Researcher: The target is the bacterial histidine biosynthesis bifunctional protein HisIE: MPTIVIDDRTKQVLMMAYVNEESFNLSLKTRQTWFWSRSRKELWHKGATSGNTQQIVSIDIDCDEDTLLMKVIPAGPACHTGHTSCFYRTILPVANEEE

The starting antibody Fv, numbered sequentially along each chain, is: VH: EVKLEESGGGLVQPGGSMKLSCAASGFYFGLIIMDWVRQSPEKGLEWVAEIHSKRFGGAIHYAESVKGRFTVSRDDSKSSVYLQMNSLRAEDTGIYYCSGILWQYWGQGTLVTVSA VL: QVVLTQSPGIMSASPGEKVTITCSASSSLDDVYWFQQKPGTSPKLWIYSSSKLLSGVPARFRGSGSGTSYSLTISRMEAEDAATYYCQQYDSYPLTFGGGTKLEIK

The predicted pose of the binder on its target:
């Protein structure tokens, strides 16, 4: 189940990952984000090693009931590259209306 | 506000049947594991049954003491979980609670008395 | 199934005393949950993941332990802490609770 993570205070989208039943319920239990790595077939506690954990404020589901939105207070950068957000590379920039 | 509310308890004779309901409000119910737990002075808290989200496969588990006699079910459109209890015995007497969001919320309980 | 044995079954403590309630498991667990229950009310989740306090639980409470041995400690007993405390395991089905420890204030 895809899961979008947003900073609850700034409203910045931080990252996207996936949950399965176990990681979803670990997230509810700990109030920290837990994911399921589909490629590694393992649970993933975000920030367990780095300290950049994400404290869950709320979890919403989308209108089609197939995607979660987790609003968090991050302890540090969401991206392993050190960026606050994993969405730091731009393909289509905001249009400039000046000539 | 999260609220769980059990209903359907009462007096029943041994061998009888009863259906309990638990209505949930204040949260999106359809992904949440729900449990039934009962309590008596003799046995304290005793886990009865658990039902998982249909989205995650809908697994169902029972305590050995109730397997074959009790059936847990859910209706996500009504945000409700049910416990159908058949072939009731005196030892099934107790307060029945529903609980969800990994034990964080409990209803007030409904009393089931199995007595001749 | 995993049997949880709580000790003591009942105890009394004066205000300000340190209280320790134990929960012993018949096989190794990853963690336990603790519940507080006062007469006429539903159980309340009190400690999760063996040591994490639920929001609103006073800081004088502590959970600890690993493997087969877990405990709930109150550093300084208060009158409001008088209740029955249950441990619970969620590692394997059937899910099981301890028999409870009734804690009374002197």
């Amino acid at each position: 189940m895809p899961t979008i993570v947003i900073d609850d205070r700034t409203k910045q989208v931080l990252m996207m990952a996936y949950v399965n039943e176990e990681s979803f319920n670990l997230s509810l239990k700990t109030r920290q984000t837990w994911f399921w790595s589909r490629s590694r077939k393992e649970l993933w506690h975000k920030g367990a090693t780095s300290g950049n954990t994400q404290q869950i404020v709320s979890i919403d589901i989308d209108c089609d009931e197939d995607t979660l939105l987790m609003k968090v207070i991050p302890a540090g950068p969401a991206c392993h590259t050190g960026h606050t957000s994993c969405f730091y590379r731009t393909i289509l920039p905001v249009a400039n209306e000046e000539e | 506000e999260v609220k769980l509310e059990e209903s359907g308890g009462g007096l029943v004779q041994p061998g009888g049947s009863m259906k309990l309901s638990c209505a949930a409000s204040g949260f999106y119910f359809g992904l949440i594991i729900m449990d039934w737990v009962r309590q008596s002075p003799e046995k304290g808290l005793e886990w009865v049954a658990e039902i998982h989200s249909k989205r995650f496969g809908g697994a169902i588990h029972y305590a050995e003491s109730v397997k074959g006699r009790f059936t847990v079910s859910r209706d996500d459109s009504k945000s409700s979980v049910y416990l159908q209890m058949n072939s009731l015995r005196a030892e099934d007497t107790g307060i029945y609670y529903c609980s969800g969001i990994l034990w964080q919320y409990w209803g007030q309980g409904t009393l089931v008395t199995v007595s001749a | 199934q995993v049997v949880l044995t709580q000790s003591p079954g009942i105890m009394s403590a004066s205000p300000g005393e340190k209280v320790t309630i134990t929960c012993s498991a018949s096989s190794s667990l990853d963690d336990v949950y603790w519940f507080q229950q006062k007469p006429g009310t539903s159980p309340k989740l009190w400690i999760y993941s063996s040591s994490k306090l639920l929001s609103g639980v006073p800081a004088r409470f502590r959970g600890s332990g690993s493997g087969t041995s877990y405990s709930l400690t109150i550093s300084r007993m208060e009158a409001e802490d008088a209740a029955t405390y249950y441990c619970q395991q969620y590692d394997s089905y059937p899910l099981t609770f301890g028999g409870g420890t009734k804690l009374e204030i002197k």

Modeller: Every structure and binding outcome discussed here is computed, not measured.

Researcher: What happens with heavy L31V, in CDR-H1?

Modeller: Predicted affinity is far lower, so the starting design stays as the parent, the best so far on which each mutant is built. The leucine rests against the target's M1, F24 and I61, a hydrophobic patch. Valine is shorter and may not reach it, but the mutant cannot be placed reliably on the target, so its contacts are unknown.

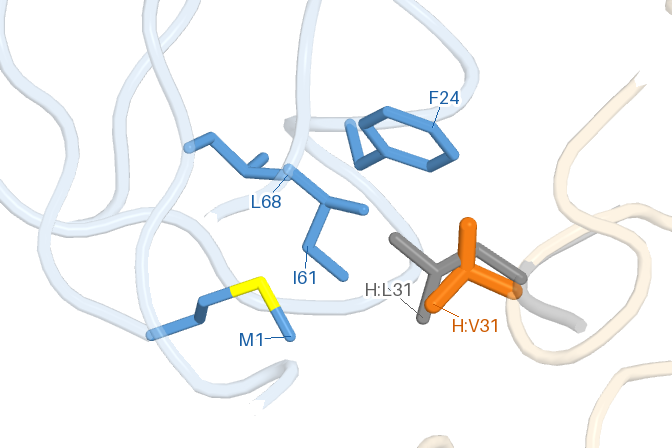
Heavy L31V, with the old side chain in gray, the new one in orange, and target M1, F24, I61 and L68 in blue. Only one of the repeated predictions is pictured each time, with dashes for its possible hydrogen bonds; some don't hold up in repeat predictions, and the text doesn't count them.

Researcher: And a larger residue there, heavy L31Y?

Modeller: Again predicted affinity is much lower, and leucine stays. This mutant also lacks a trustworthy binding geometry. Tyrosine's rigid ring and polar hydroxyl may suit the patch less well than leucine does, though there are no contacts to confirm that.

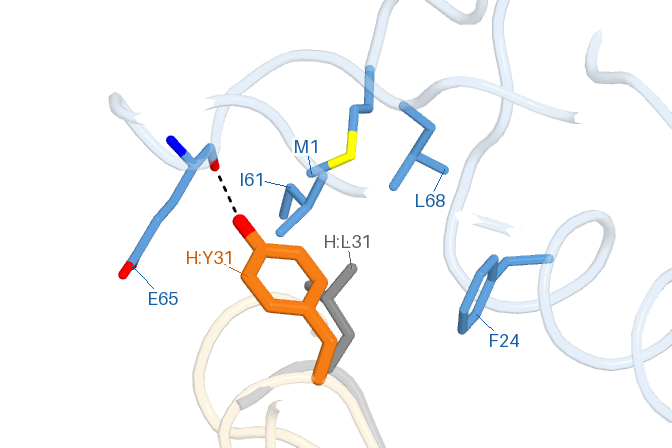
Heavy L31Y with target M1, F24, I61, E65 and L68.

Researcher: How does heavy L102Q, in CDR-H3, fare?

Modeller: It has higher predicted affinity and becomes the parent. Leucine lies against N25, L28 and K29 on a target helix. Glutamine keeps those contacts and adds a hydrogen bond to N25. An unbranched side chain with an amide tip plausibly fits this partly polar surface better.

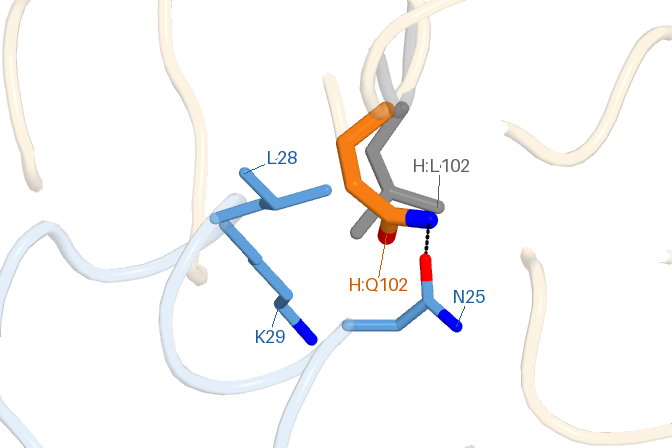
Heavy L102Q beside target N25, L28 and K29.

Researcher: What about heavy F56L, in CDR-H2?

Modeller: That change leaves predicted affinity far lower and is dropped. Phenylalanine spans target N20, E21 and F24, whereas leucine reaches only E21. Both are hydrophobic, so the breadth of the ring, including its contact with the aromatic F24, is probably what matters.

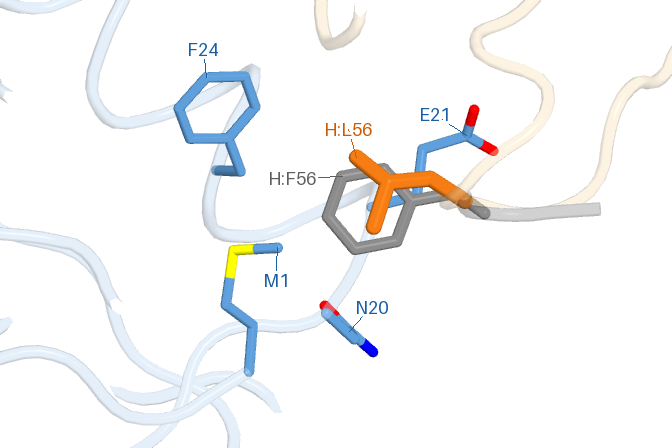
Heavy F56L with target M1, N20, E21 and F24.

Researcher: Back in CDR-H3, what does heavy Q102W do?

Modeller: Predicted affinity is about the same, so the parent keeps glutamine. Tryptophan still covers target N25, L28 and K29, but makes no hydrogen bond to N25. Nearby, heavy Q104 loses its hydrogen bond to the backbone of target L28. The large ring may make up for these losses through packing.

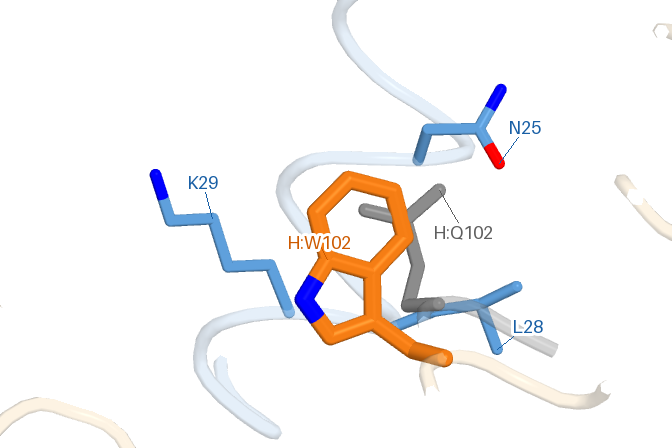
Heavy Q102W beside target N25, L28 and K29.

Researcher: And heavy Q102M?

Modeller: This too leaves predicted affinity essentially unchanged, and glutamine stays. Methionine touches the same target residues without bonding to N25, so that bond appears dispensable. Glutamine, methionine and tryptophan all extend farther than leucine, which suggests that reach or shape matters more here than polarity.

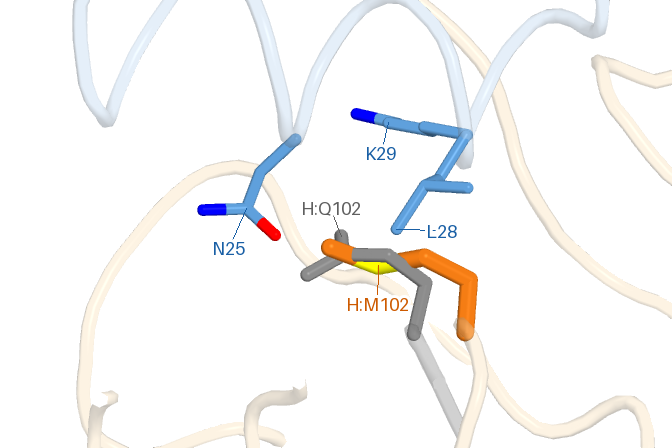
Heavy Q102M with target N25, L28 and K29.

Researcher: What comes of heavy H52N, in CDR-H2?

Modeller: Predicted affinity is lower, and histidine is retained. It both hydrogen-bonds to target E21 and packs against it, while asparagine keeps only the bond. The ring's packing may therefore contribute, although the bond from heavy Q104 to the target's L28 backbone also disappears.

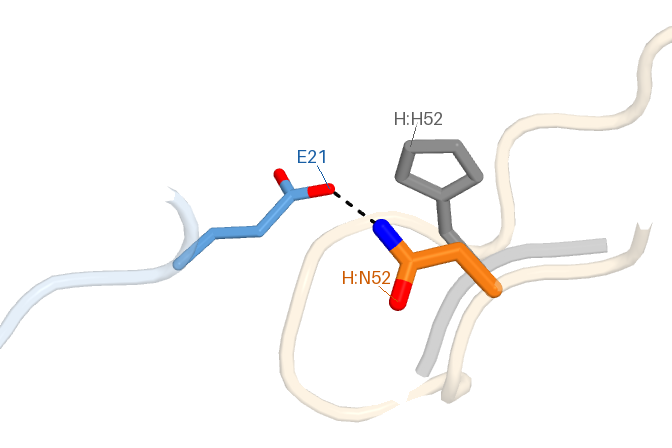
Heavy H52N next to target E21.

Researcher: How does heavy Y28F, in CDR-H1, compare?

Modeller: It is level with the parent in predicted affinity and is not carried forward. Tyrosine sits against target I61 and E65 and hydrogen-bonds to E65. Phenylalanine preserves the packing without the bond, so the hydroxyl seems to add little.

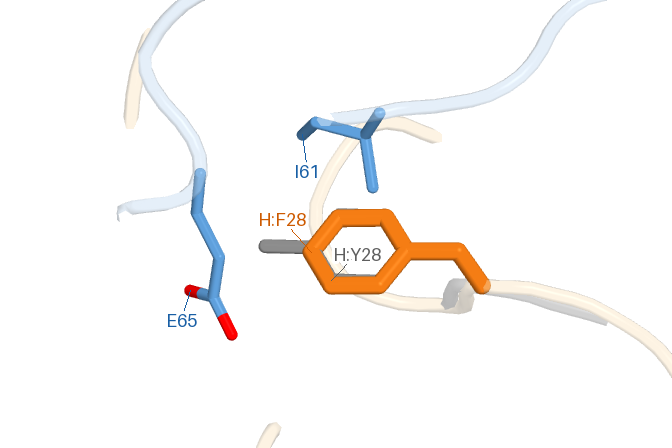
Heavy Y28F with target I61 and E65.

Researcher: What about heavy I33H, in the same loop?

Modeller: The mutant has lower predicted affinity, so isoleucine stays. Isoleucine packs against target N25. Histidine instead hydrogen-bonds to E21 and N25 and leans on E21. Elsewhere, light Y48 gains contact with target R31 and a hydrogen bond to target Q55, while light D31 loses its salt bridge to target K29. The new bonds may not repay that loss and the cost of stripping water from histidine.

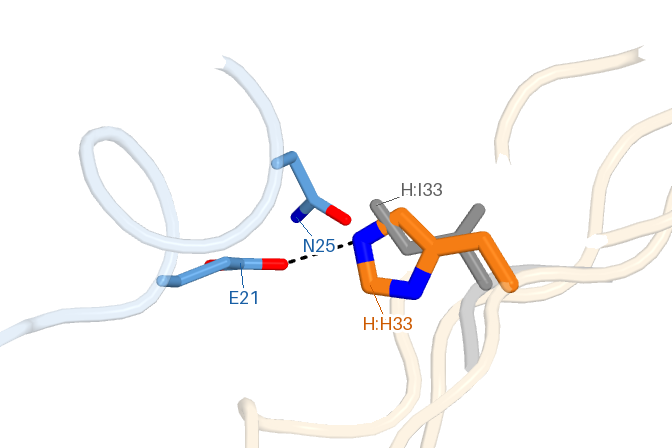
Heavy I33H beside target E21 and N25.

Researcher: What does heavy L31W give?

Modeller: Lower predicted affinity, so the parent stands. Tryptophan keeps leucine's contacts with target M1, F24 and I61, extends to E65 and L68, and hydrogen-bonds to E65. Those added contacts don't explain the result. Taken with valine and tyrosine, it suggests that the patch prefers leucine's size and shape.

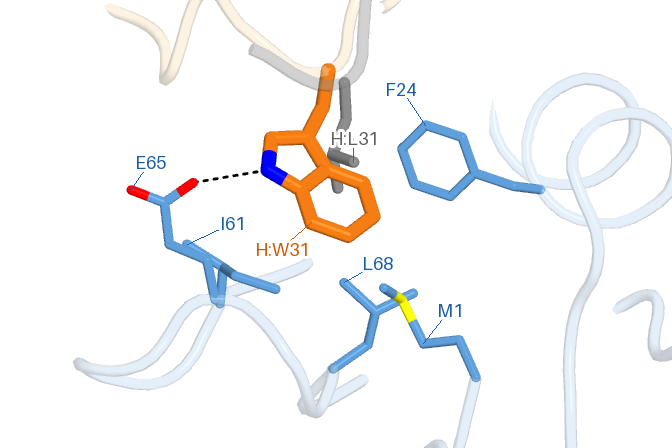
Heavy L31W with target M1, F24, I61, E65 and L68.

Researcher: And heavy Y28V?

Modeller: Here predicted affinity is lower, and the change is set aside. Valine still touches target I61 but loses both the packing and the hydrogen bond with E65. Heavy Q104 also lets go of the target's L28 backbone. Since phenylalanine is tolerated, the likely need is a ring large enough to span I61 and E65.

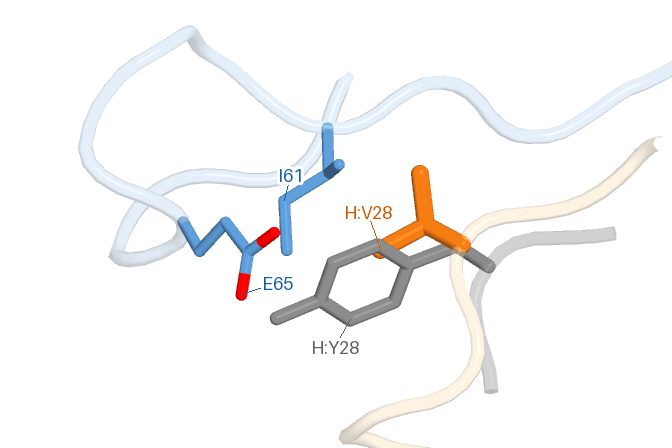
Heavy Y28V beside target I61 and E65.

Researcher: On the light chain, what does Y90D in CDR-L3 do?

Modeller: Predicted affinity is higher, and this mutant is the new parent. Tyrosine has no lasting contact with the target, whereas aspartate forms a salt bridge with target K29. Another negative charge beside this lysine, already paired with light D31, is the likely benefit. Light Y48 also comes to rest against target R31, while heavy Q104 loses its bond to the target's L28 backbone.

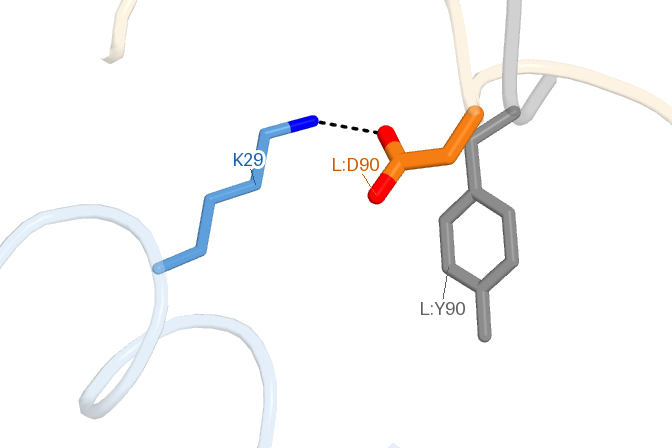
Light Y90D next to target K29.

Researcher: How about heavy S53N, in CDR-H2?

Modeller: It comes out lower in predicted affinity, so serine remains. Serine only grazes target E21, and asparagine makes no consistent contact. Heavy Q102 loses its hydrogen bond to target N25, but methionine manages without that bond, so the contacts give no clear explanation. The larger side chain might disturb the loop.

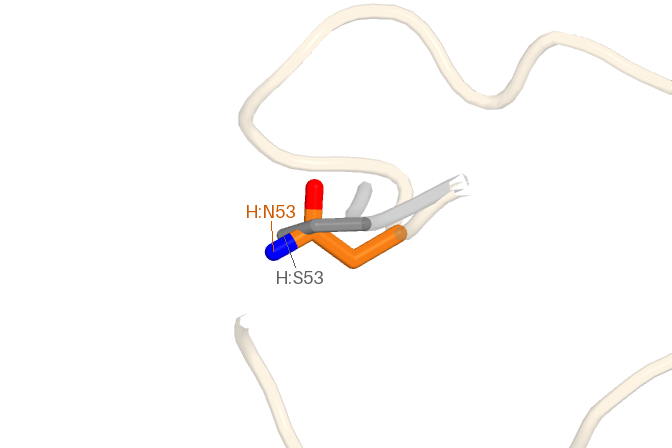
Heavy S53N, with no target residue near enough to be drawn.

Researcher: What happens with light L54N, in CDR-L2?

Modeller: The change gives higher predicted affinity and is carried into the parent. Leucine hardly reaches target R31, while asparagine hydrogen-bonds to it. An amide oxygen is a natural acceptor for arginine's guanidinium group, which may explain the gain. Meanwhile heavy Q104 switches from hydrogen-bonding with R31 to packing against it.

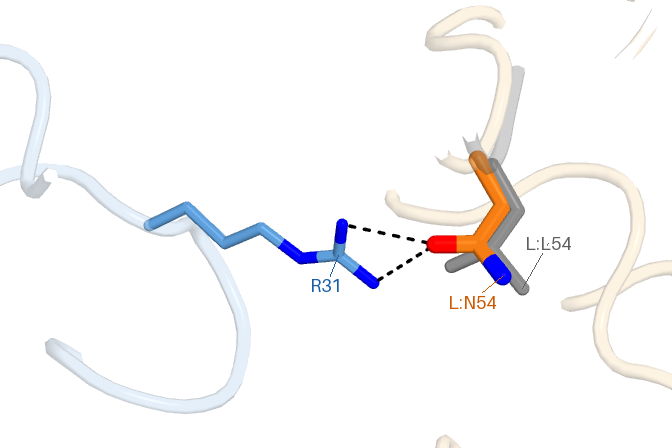
Light L54N beside target R31.

Researcher: And the framework change light Y48L?

Modeller: Predicted affinity is lower, so tyrosine is kept. Its ring lies against target R31, whereas leucine contacts K29 instead. R31 also loses its packing with heavy Q104 and its bond to light N54, suggesting that the ring holds the arginine in place for them. Farther off, heavy Q102 gains packing on target N25, and heavy R55 loses a hydrogen bond to the backbone of target E65.

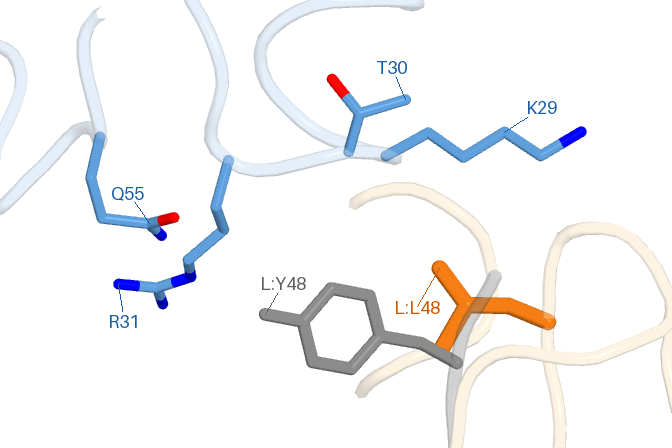
Light Y48L with target K29, T30, R31 and Q55.

Researcher: What does light D90E do?

Modeller: It makes no appreciable difference to predicted affinity, and aspartate stays. Glutamate keeps the salt bridge to target K29, although heavy L31 loses contact with target I61. The negative charge seems to matter more than the exact length of the side chain.

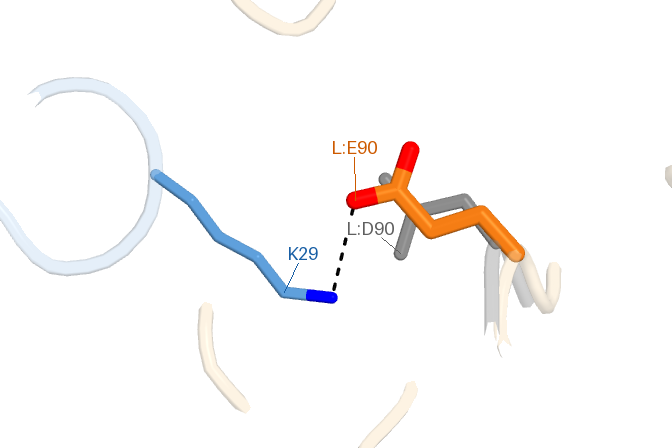
Light D90E next to target K29.

Researcher: How does light D31S, in CDR-L1, fare?

Modeller: Predicted affinity holds about steady, and the parent is unchanged. Aspartate forms a salt bridge with target K29, which serine only brushes. With light D90 also pairing with that lysine, the charge at light position 31 may be redundant.

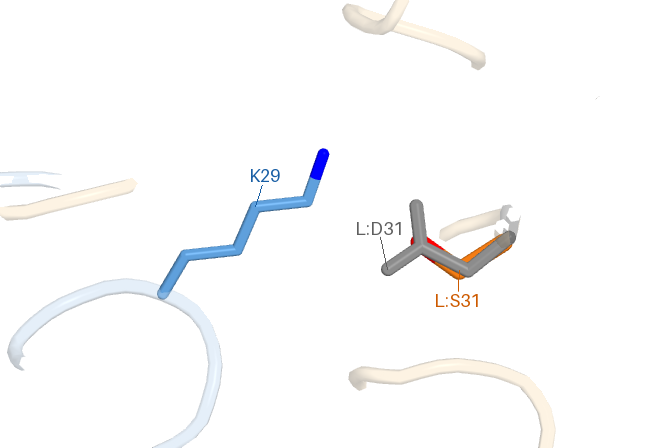
Light D31S beside target K29.

Researcher: And light Y48P?

Modeller: That mutant's predicted affinity is lower, so it is not adopted. Proline gives up the contact with target R31 and scarcely meets K29. As with leucine, R31 loses heavy Q104 and light N54, and heavy R55 loses the target's E65 backbone. Heavy Q102 gains packing on target N25, and heavy Q104 and light K52 hydrogen-bond to the backbones of target L28 and T30, respectively. These apparently cannot replace the arrangement around R31, and proline may also strain the framework.

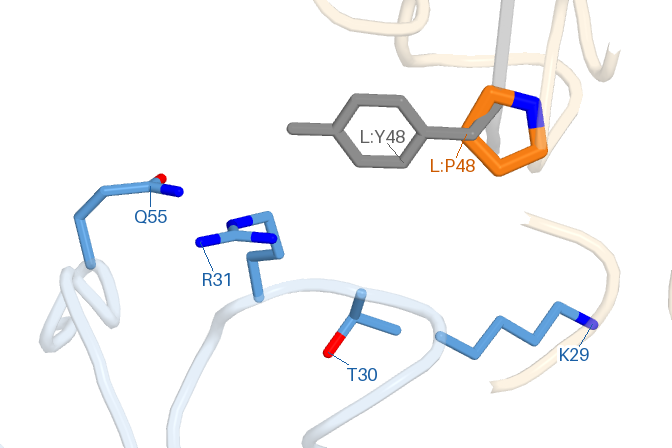
Light Y48P with target K29, T30, R31 and Q55.

Researcher: Which design is best overall?

Modeller: The one combining heavy L102Q, light Y90D and light L54N. Its predicted affinity is far higher than the starting design's, and its interface is modelled with confidence.

Its sequence is: VH: EVKLEESGGGLVQPGGSMKLSCAASGFYFGLIIMDWVRQSPEKGLEWVAEIHSKRFGGAIHYAESVKGRFTVSRDDSKSSVYLQMNSLRAEDTGIYYCSGIQWQYWGQGTLVTVSA VL: QVVLTQSPGIMSASPGEKVTITCSASSSLDDVYWFQQKPGTSPKLWIYSSSKLNSGVPARFRGSGSGTSYSLTISRMEAEDAATYYCQQDDSYPLTFGGGTKLEIK

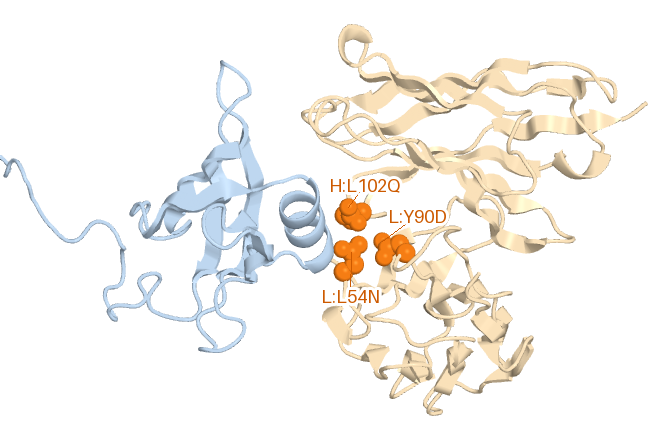
The whole final complex, with the target in pale blue, the binder in pale orange and the side chains that differ from the start as orange spheres.

Researcher: What does this target want from a binder?

Modeller: On the heavy chain, the predictions favor well-fitted packing: leucine at 31 against target M1, F24 and I61, phenylalanine at 56 across target N20, E21 and F24, and an aromatic ring at 28 over target I61 and E65. Along the target helix they favor heavy H52 at E21, heavy I33 at N25, and glutamine, methionine or tryptophan at heavy 102.

On the light chain, they favor partners for the target's positive charges. Either acidic residue at light 90 suits K29, which in the final model also meets light Y33, D91 and the replaceable D31. Target R31 is best served by tyrosine at light 48 and a hydrogen-bond partner such as asparagine at light 54.

The predictions argue most strongly against valine or tyrosine at heavy 31 and leucine at heavy 56. They also disfavor removing the rings of heavy Y28, heavy H52 or light Y48, and replacing heavy S53 with asparagine. Extra hydrogen bonds alone are a poor guide: heavy I33H and L31W both add them, and both have lower predicted affinity.